Researcher: The target is the YjbR protein from Pseudonocardiaceae, possibly just one domain of it: MPPSRIGPFPRSPQWNPGAKGARRCPRPTGAPAIVSVVHGRMSAMGVSANALQAMIDGLADVRSESVRDYTAFSVHGTRFGYHWPRTATVGLKQTLSEQAALVAERPEVFEVQFTAGGFGWVVVHLEGIDADEFEELLYEAWRLSAPGELAEAHPFTPAGPR

The starting antibody Fv, with VH and VL each numbered sequentially, is: VH: QVQLVQSGAEVKKPGSSVKVSCKASGGSIRRLDISWVRQAPGQGLEWMGRILPRLRSTNYAQKFQGRVTITADESTSTAYMELSSLRSEDTAVYYCASMPTFDTVSSSLPPIWGQGTMVTVSS VL: DIQMTQSPSSLSASVGDRVTITCRASQGFDSYSAWYQQKPGKAPKLLIYDYSKLQTGVPSRFSGSGSGTDFTFTISSLQPEDIATYYCQQYDPFTSTFGGGTKVEIK

A model of the two together, with the target as the first chain:
Amino acid sequence: MPPSRIGPFPRSPQWNPGAKGARRCPRPTGAPAIVSVVHGRMSAMGVSANALQAMIDGLADVRSESVRDYTAFSVHGTRFGYHWPRTATVGLKQTLSEQAALVAERPEVFEVQFTAGGFGWVVVHLEGIDADEFEELLYEAWRLSAPGELAEAHPFTPAGPR
Amino acid sequence: QVQLVQSGAEVKKPGSSVKVSCKASGGSIRRLDISWVRQAPGQGLEWMGRILPRLRSTNYAQKFQGRVTITADESTSTAYMELSSLRSEDTAVYYCASMPTFDTVSSSLPPIWGQGTMVTVSS
Amino acid sequence: DIQMTQSPSSLSASVGDRVTITCRASQGFDSYSAWYQQKPGKAPKLLIYDYSKLQTGVPSRFSGSGSGTDFTFTISSLQPEDIATYYCQQYDPFTSTFGGGTKVEIK
């Protein structure tokens, strides 16, 4: 049964409310995240380590394993992500087509990590990505790795005004 | 075209350390996945560890954890492998290699192997 | 670390024979497999990547198949220049392991 595909949700209109402005991150300069204002909305570029952890904590059945250089994230024994604090980067499992699209569209934010088994892994530079976009990519990595029944029980719930 | 050029052969005493260099010419090592692989005479290939310079991250085979240190210097485009507490069993040819990494934006990149460095540990 | 079992450890065959080498890994999720040829005194040469993809410049008599933990490498018609040792490799984002090797000789 193909009940639903999670993939279409990341680009839905409710995630992009039609406001003009900071859909794109300013070019990173090594400075703290820049806050931009577009018609009464405030947003900050970048995802901190604490924000990443909060997003991970919101995913079902994630196990984290920390070693000297990184933390690995898995769901039911399947790895879906890695965090390298020293470079403020996260590696995420994605489809091959999504890896190609992300890297082609914004090479300053996304790099190829690895390809294997029909998946394309993407290194994400946390300082240059919007938190809402990152959360969508993180969920997709988890969904691609989670057992089907678990993924169906936990659809993506984008951050709301609440 | 990137080439990996290694330092010359070494003869070492048991208990000492060896540091082998691997210079990338014709390009930067930043995006390479540099592995170290050794081969004792008449024996198979043995993966020792790797470095991802762009992530400042290393991984070592469990057998070598605690004895091997892999580093990279992006300013000189050179990777290093240091193996300490040498034993006669460490006599081998040591290779650096850019392992296969496939980029869906740019088709497959061919693997690149250094010429190998013979390290002899004599008692 | 991943355990790799490559078999056979050696084989002897006639020119024109079909040769099959197998590898089994103890783990295989989110991994990558490859096959290498090594001749004496030379660095290994990649033949097959991503289970079944032929590296540029490699003759079509070489092929690979499999998925997950079980991989097969085949030479459809053995040639004299194929005398070498062949290694399988399993590689994931963190680690790699080679099989023990298969020495291929002509009868």
């Amino acid at each position: 049964m193909p009940p639903s595909r999670i993939g279409p949700f990341p680009r839905s209109p409710q995630w992009n409310p039609g406001a003009k402005g900071a859909r794109r991150c300013p070019r990173p300069t090594g400075a703290p995240a820049i806050v931009s204002v577009v018609h009464g909305r405030m947003s900050a570029m970048g995802v901190s380590a604490n924000a990443l952890q909060a997003m991970i904590d919101g995913l079902a059945d994630v196990r984290s394993e920390s070693v000297r250089d990184y933390t690995a994230f898995s769901v039911h024994g399947t790895r879906f992500g890695y965090h390298w604090p020293r470079t403020a980067t996260v590696g995420l499992k994605q489809t091959l087509s999504e890896q190609a699209a992300l890297v082609a569209e914004r090479p300053e934010v996304f790099e190829v990590q690895f390809t294997a088994g029909g998946f394309g892994w993407v290194v994400v530079h946390l300082e240059g990505i919007d938190a809402d976009e990152f959360e969508e990519l993180l969920y997709e990595a988890w969904r691609l790795s989670a057992p089907g029944e678990l993924a169906e029980a936990h659809p993506f719930t984008p951050a709301g005004p609440r | 075209q990137v080439q990996l050029v290694q330092s010359g052969a070494e003869v070492k005493k048991p208990g000492s350390s060896v540091k082998v260099s691997c210079k990338a010419s014709g390009g930067s090592i930043r995006r390479l996945d540099i592995s170290w692989v050794r081969q004792a005479p008449g024996q198979g290939l043995e993966w020792m560890g790797r470095i991802l310079p762009r992530l400042r991250s290393t991984n070592y085979a469990q057998k070598f954890q605690g004895r091997v240190t892999i580093t990279a210097d992006e300013s000189t485009s050179t990777a290093y492998m240091e193996l300490s507490s040498l034993r006669s069993e460490d006599t081998a040819v040591y290779y650096c290699a850019s392992m296969p990494t496939f980029d869906t934006v740019s088709s497959s990149l061919p693997p690149i192997w250094g010429q190998g460095t013979m390290v002899t540990v004599s008692s | 670390d991943i355990q790799m079992t490559q078999s056979p450890s050696s084989l002897s065959a006639s020119v024109g024979d079909r040769v099959t080498i197998t590898c089994r890994a103890s783990q295989g999720f989110d991994s990558y497999s490859a096959w290498y040829q090594q001749k004496p005194g030379k660095a290994p040469k990649l033949l097959i990547y991503d289970y079944s993809k032929l590296q540029t410049g490699v003759p079509s008599r070489f092929s690979g198949s499999g998925s997950g933990t079980d991989f097969t490498f085949t030479i459809s018609s053995l040639q004299p220049e194929d005398i070498a040792t062949y290694y399988c490799q399993q590689y994931d984002p963190f680690t790699s392991t080679f099989g023990g090797g298969t020495k291929v000789e002509i009868k």

Modeller: Every structure and binding effect here is computed, not measured.

Researcher: The first trial changes VL Asp30 to Thr and VL Phe94 to Tyr. Asp30 grazes target Thr78 and Arg79, while Phe94 rests against target Tyr70, Tyr82 and Trp84. Does this weaken or strengthen the grip?

Modeller: It weakens the predicted grip greatly, leaving no reliable pose. A hydroxyl may fit poorly among those target rings, or the lost charge near Arg79 may matter. The starting design remains the parent sequence.

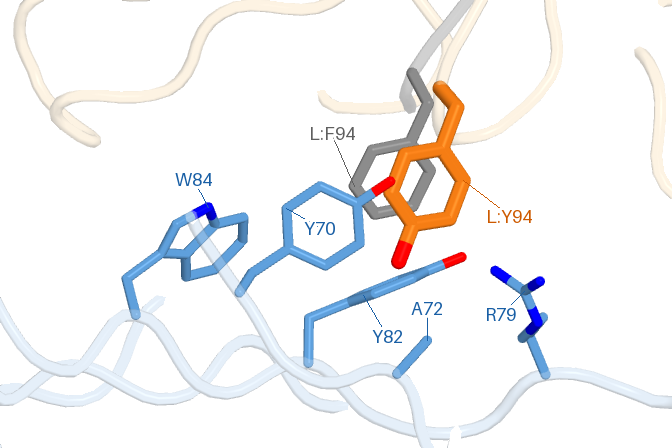
VL Phe94 to Tyr, overlaid on the parent's pose near target Tyr70, Tyr82 and Trp84, with the old side chain gray, the new one orange and target residues blue. The close-ups each come from a single predicted structure, whose polar contacts are dashed; the text follows the consensus of the predictions, so the two can differ.

Researcher: Next come VH Thr101 to Ser, VH Thr104 to Glu and VL Ser31 to Gly. Only Thr104 reaches the target, brushing its Leu96, Gln99 and Ala100. Does the binder hold more or less avidly?

Modeller: Less avidly, the prediction suggests, and its placement becomes uncertain. Glutamate may be unwelcome beside those uncharged residues, but such faint contacts explain little.

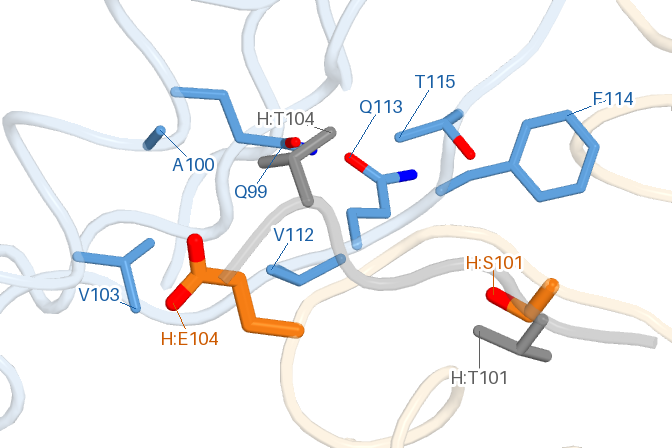
VH Thr104 to Glu and Thr101 to Ser, overlaid on the parent's pose near target Gln99, Ala100 and Val103.

Researcher: Take VH Leu55 to Asn, VH Asp103 to Ser and VL Tyr91 to His. Leu55 lies against target Trp84 and Val123, Asp103 meets target Val112, and Tyr91 has no stable contact. How does this variant fare?

Modeller: It is predicted to fare far worse, with no dependable pose. Polar asparagine probably suits that hydrophobic patch less than leucine does, though the other changes may contribute.

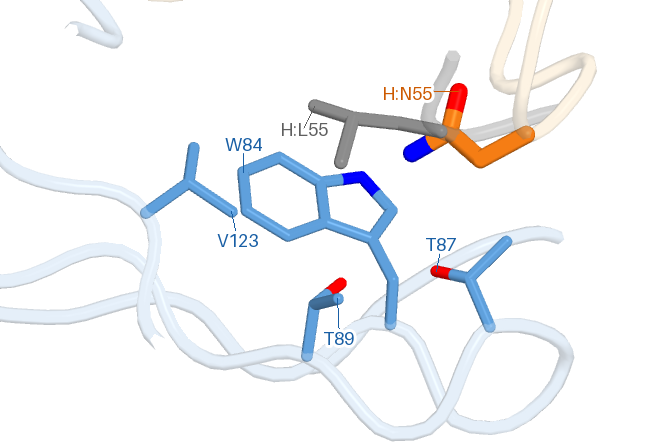
VH Leu55 to Asn, overlaid on the parent's pose near target Trp84 and Val123.

Researcher: Now VH Arg30 to Tyr, VH Phe102 to Met and VL Pro93 to Leu. Arg30 forms a salt bridge with target Glu111, the Phe102 backbone hydrogen-bonds to target Thr115, and Pro93 touches target Phe114. Which way, if any, does binding move?

Modeller: Sharply downward in the prediction. No trustworthy pose emerges, so the contacts cannot tell us which change is responsible.

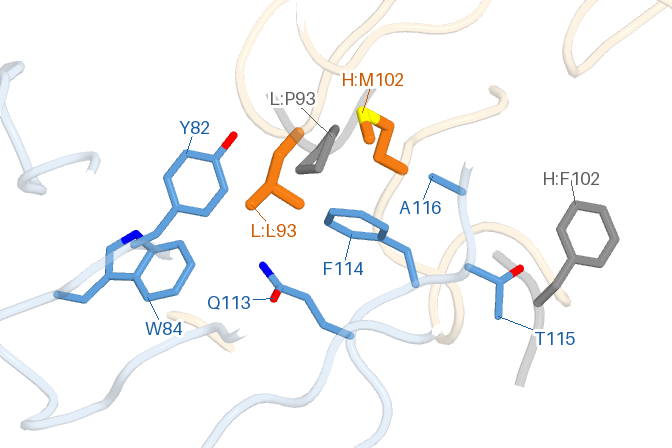
VL Pro93 to Leu and VH Phe102 to Met, with target Gln113, Phe114 and Thr115.

Researcher: VH Arg54 hydrogen-bonds to the backbone of target Val112 and Gln113, while VH Thr101 has no lasting contact. Do Arg54 to Ser and Thr101 to Asn loosen or tighten the hold?

Modeller: They loosen the modelled hold considerably, and the binder finds no convincing position. Serine is probably too short to reach that strand as arginine does, although Thr101 could matter for loop shape.

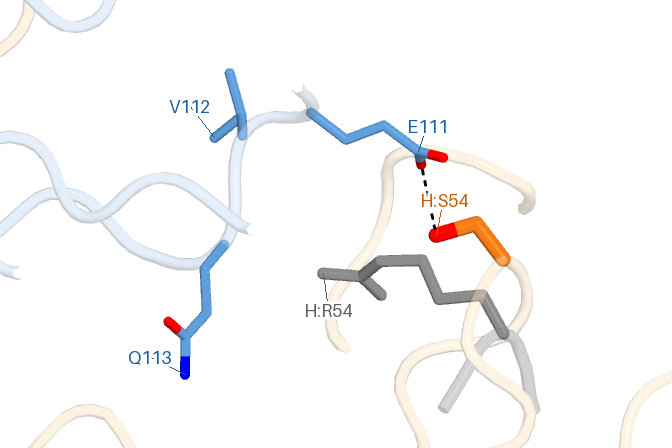
VH Arg54 to Ser, with target Glu111, Val112 and Gln113.

Researcher: The parent sequence is still the original, with VL Pro93 against target Phe114. After Pro93 to Leu alone, is binding more or less avid?

Modeller: More avid, as computed, and this becomes the parent sequence. Leu93 keeps target Phe114 and also reaches Tyr82 and Gln113, so the longer hydrophobic side chain probably fills space that proline leaves open. Its earlier setback therefore seems to involve the accompanying VH changes.

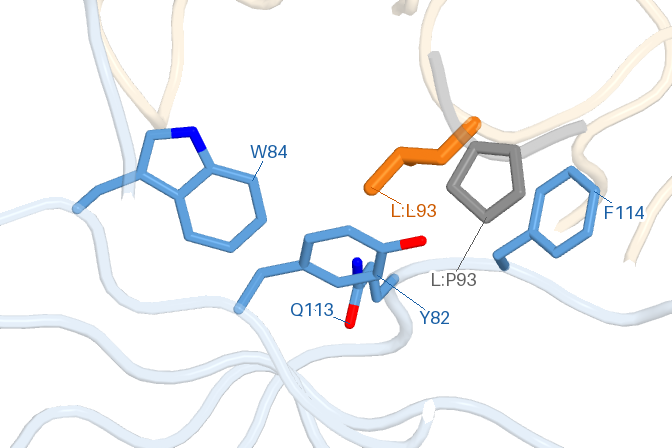
VL Pro93 to Leu, with target Tyr82, Gln113 and Phe114.

Researcher: Next door, VL Phe94 sits against target Tyr70, Tyr82 and Trp84. How does Phe94 to Trp compare?

Modeller: Its predicted binding is much worse. Trp94 touches and hydrogen-bonds to target Tyr82 but loses Tyr70 and Trp84. The binder shifts, and VH Ser57 leaves target Asp69. The larger ring seems too bulky for this aromatic cluster, which could also apply to tyrosine earlier.

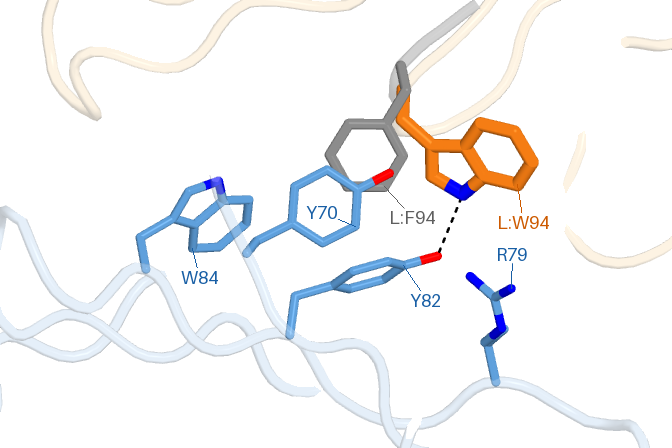
VL Phe94 to Trp, with target Tyr70, Tyr82 and Trp84.

Researcher: Consider VH Arg31 to Tyr, VL Phe29 to Asp and VL Leu93 to Phe. Arg31 forms a salt bridge with target Glu111, Phe29 skims target Gly77, and Leu93 contacts target Tyr82, Gln113 and Phe114. Where does binding go?

Modeller: Steeply downward, by prediction. Tyr31 only grazes target Glu111, Asp29 makes no stable contact, and Phe93 retains just target Tyr82. The pose moves, separating VH Ser57 from target Asp69 and breaking hydrogen bonds from VH Arg54 and VL Asp30 to the target backbone at Gln113 and Arg79, respectively. Removing a positive charge near Glu111 may contribute, but no change is isolated.

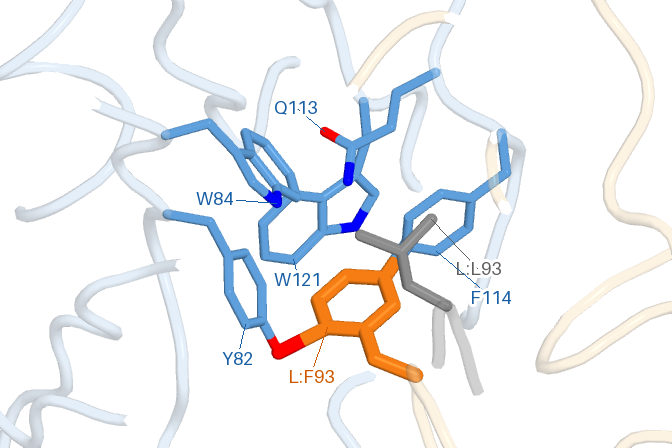
VL Leu93 to Phe, with target Tyr82, Gln113 and Phe114.

Researcher: Another trial pairs VL Phe29 to Asp with VL Phe94 to Met. Phe29 again skims target Gly77, and Phe94 meets target Tyr70, Tyr82 and Trp84. Is the grip weaker or stronger?

Modeller: Stronger, the model predicts, so both changes enter the parent sequence. Met94 keeps the same aromatic partners, and Asp29 still only brushes Gly77. VH Arg54 takes over the salt bridge to target Glu111 from VH Arg31. Flexible methionine may settle among the rings more easily, though either change could supply the gain.

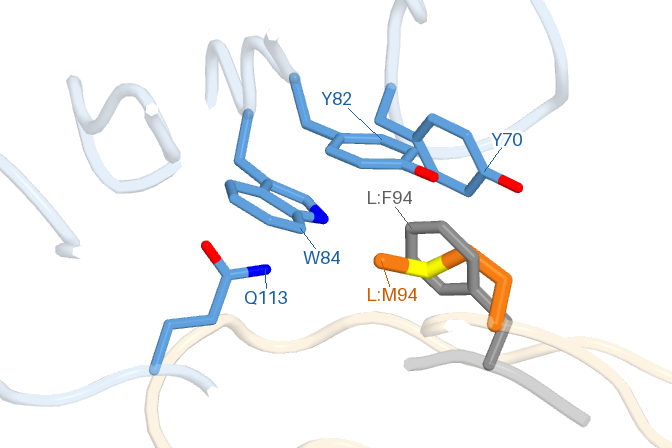
VL Phe94 to Met, with target Tyr70, Tyr82 and Trp84.

Researcher: Now VH Leu55 to Thr, VL Asp30 to Tyr and VL Met94 to Trp. Leu55 contacts target Trp84, Thr89 and Val123. Asp30 lies along target Thr78 and Arg79, hydrogen-bonding to the latter's backbone, and Met94 occupies the aromatic cluster. More avid or less?

Modeller: Far less avid in the model, with no credible pose. Tryptophan at VL 94 has already done badly alone and may suffice to explain this. Threonine also offers less hydrophobic surface, and tyrosine removes a charge near target Arg79.

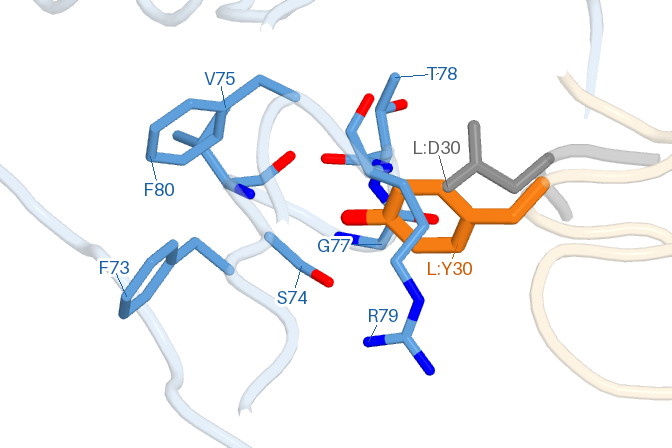
VL Asp30 to Tyr, overlaid on the parent's pose near target Ser74, Thr78 and Arg79.

Researcher: VH Asp33 makes only glancing contact with target Gln113. How does Asp33 to Leu fare?

Modeller: It fares worse in the prediction. Leu33 finds no steady partner, and the pose shifts, although VH Ser57 gains a hydrogen bond to target Asp69. Aspartate may help position the neighbouring loops, but the contacts leave the cause unclear.

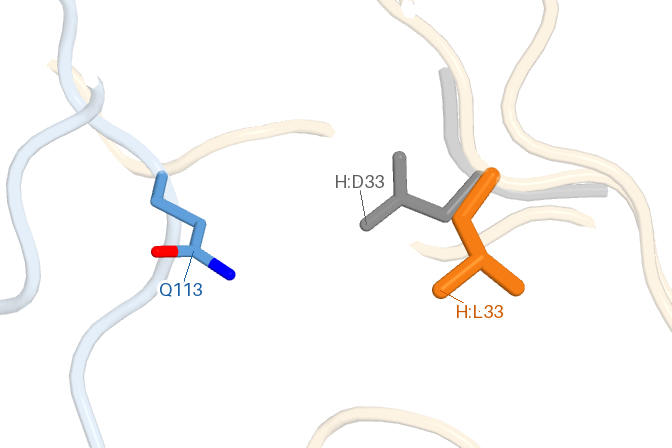
VH Asp33 to Leu, with target Gln113.

Researcher: Next are VH Arg30 to Asn, VH Pro100 to Leu and VL Leu93 to Phe. Neither VH residue has a stable contact at this point, while Leu93 touches target Tyr82, Gln113, Phe114 and Trp121. In which direction does binding move?

Modeller: Upward, as modelled, making this the parent sequence. Asn30 stays clear of the target, Leu100 reaches target Phe114, and Phe93 trades target Trp121 for Trp84. As the pose adjusts, VH Arg31 regains its salt bridge to target Glu111, and VH Asn59 meets target Tyr70. VH Ser57 switches its hydrogen bond from target Trp84 to Asp69, VH Thr58 loses its bond to target Arg68, and VL Tyr91 leaves target Phe114.

Fuller hydrophobic coverage of the target's aromatic strands may explain the gain. Since Phe93 also appears in an earlier, poorer variant, its value probably depends on the surrounding residues.

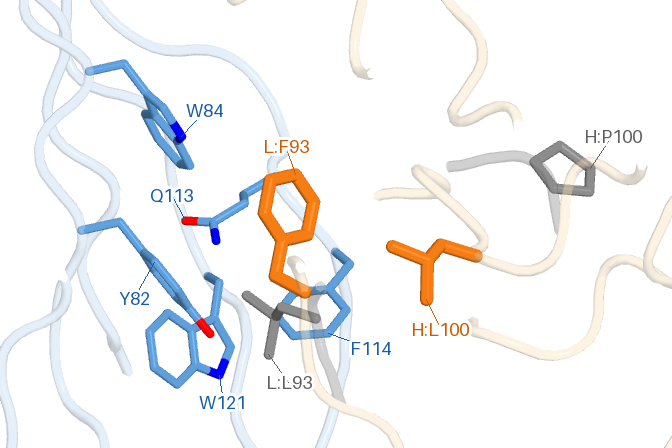
VL Leu93 to Phe and VH Pro100 to Leu, with target Tyr82, Trp84, Gln113 and Phe114.

Researcher: VL Asp29 now rests on target Gly77. VL Asp50 touches target Ala116 and hydrogen-bonds to the backbone of target Gly117. Do Asp29 to His and Asp50 to Tyr weaken or strengthen the grip?

Modeller: They weaken the expected grip, so neither is kept. His29 scarcely reaches Gly77, and Tyr50 spreads over target Ala116, Gly117 and Gly118 without the hydrogen bond. VL Asp30 also loses its bonds to target Ser74 and the backbone of target Thr78 and Arg79. Added surface contact apparently cannot replace those polar anchors.

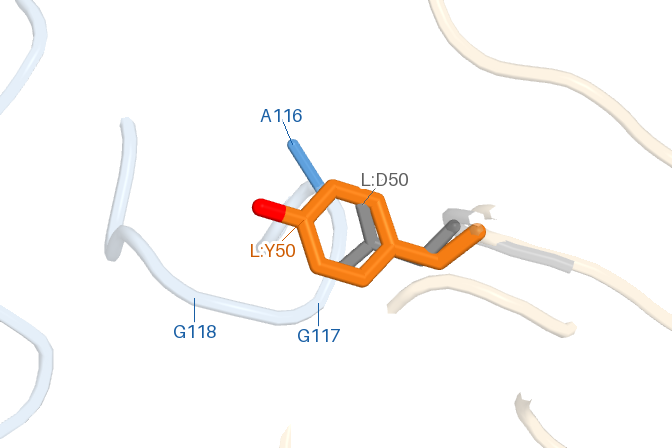
VL Asp50 to Tyr, with target Ala116, Gly117 and Gly118.

Researcher: Take VH Phe102 to Ile, VL Tyr32 to Met and VL Asp50 to Trp. Phe102 now lacks a stable contact, Tyr32 covers target Ala116 and Gly117, and Asp50 touches Ala116 and bonds to the Gly117 backbone. Is binding more or less avid?

Modeller: Much less avid, the prediction indicates. Ile102 makes no lasting contact, Met32 keeps only Ala116, and Trp50 lies against target Thr115 instead. VL Asp30 gains a salt bridge to target Lys93, but VH Ser57, VH Asn59 and VL Asp29 lose target Asp69, Tyr70 and Gly77, respectively. As with tyrosine, a large ring at VL 50 may suit the target's glycine loop poorly, though the other changes could share the blame.

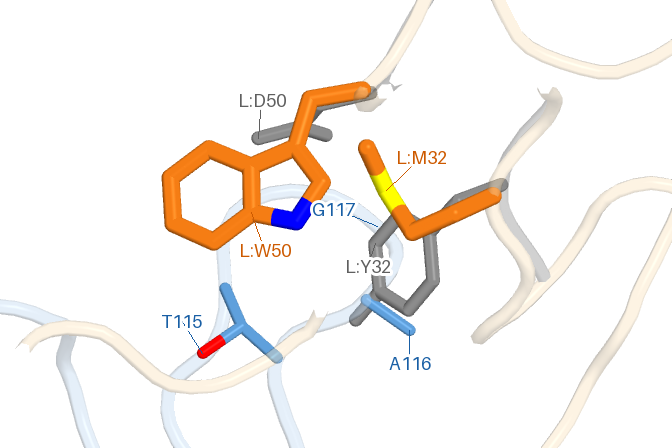
VL Tyr32 to Met and Asp50 to Trp, with target Thr115, Ala116 and Gly117 and the parent overlaid on the new pose.

Researcher: Which design is best overall?

Modeller: The one from the twelfth trial, which has a confidently modelled interface and is predicted to bind far better than the start. It carries VH Arg30 to Asn and Pro100 to Leu, plus VL Phe29 to Asp, Pro93 to Phe and Phe94 to Met. Its sequence is: VH: QVQLVQSGAEVKKPGSSVKVSCKASGGSINRLDISWVRQAPGQGLEWMGRILPRLRSTNYAQKFQGRVTITADESTSTAYMELSSLRSEDTAVYYCASMLTFDTVSSSLPPIWGQGTMVTVSS VL: DIQMTQSPSSLSASVGDRVTITCRASQGDDSYSAWYQQKPGKAPKLLIYDYSKLQTGVPSRFSGSGSGTDFTFTISSLQPEDIATYYCQQYDFMTSTFGGGTKVEIK

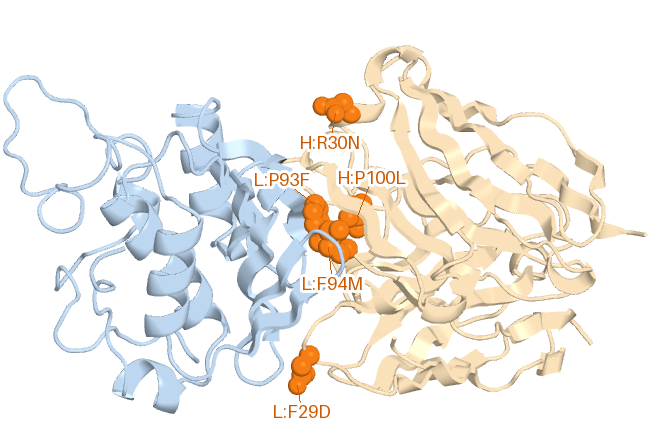
The whole final complex, with the target pale blue, the binder pale orange and side chains that differ from the start as orange spheres.

Researcher: What does this target want from a binder?

Modeller: The predictions favor hydrophobic side chains over the target's aromatic strands: leucine or, in the right setting, phenylalanine at VL 93 against Tyr82 and Phe114, methionine at VL 94 among Tyr70, Tyr82 and Trp84, and leucines at VH 55 and 100 against Trp84 and Phe114, respectively.

Around that core, they favor matched charges and hydrogen bonds. VH Arg31 and Arg54 pair with target Glu111, VL Asp30 and Asp92 pair with target Arg79, and VH Ser57, Thr58 and Asn59 hold target Asp69 and Tyr70. VL Tyr32 and Asp50 secure target Ala116 and Gly117.

Single changes argue against tryptophan at VL 94 and leucine at VH 33. Less certainly, since these come in combinations, the predictions also disfavor polar residues at VH 55, large rings at VL 50, and giving up the charges at VH 31, VH 54 or VL 30.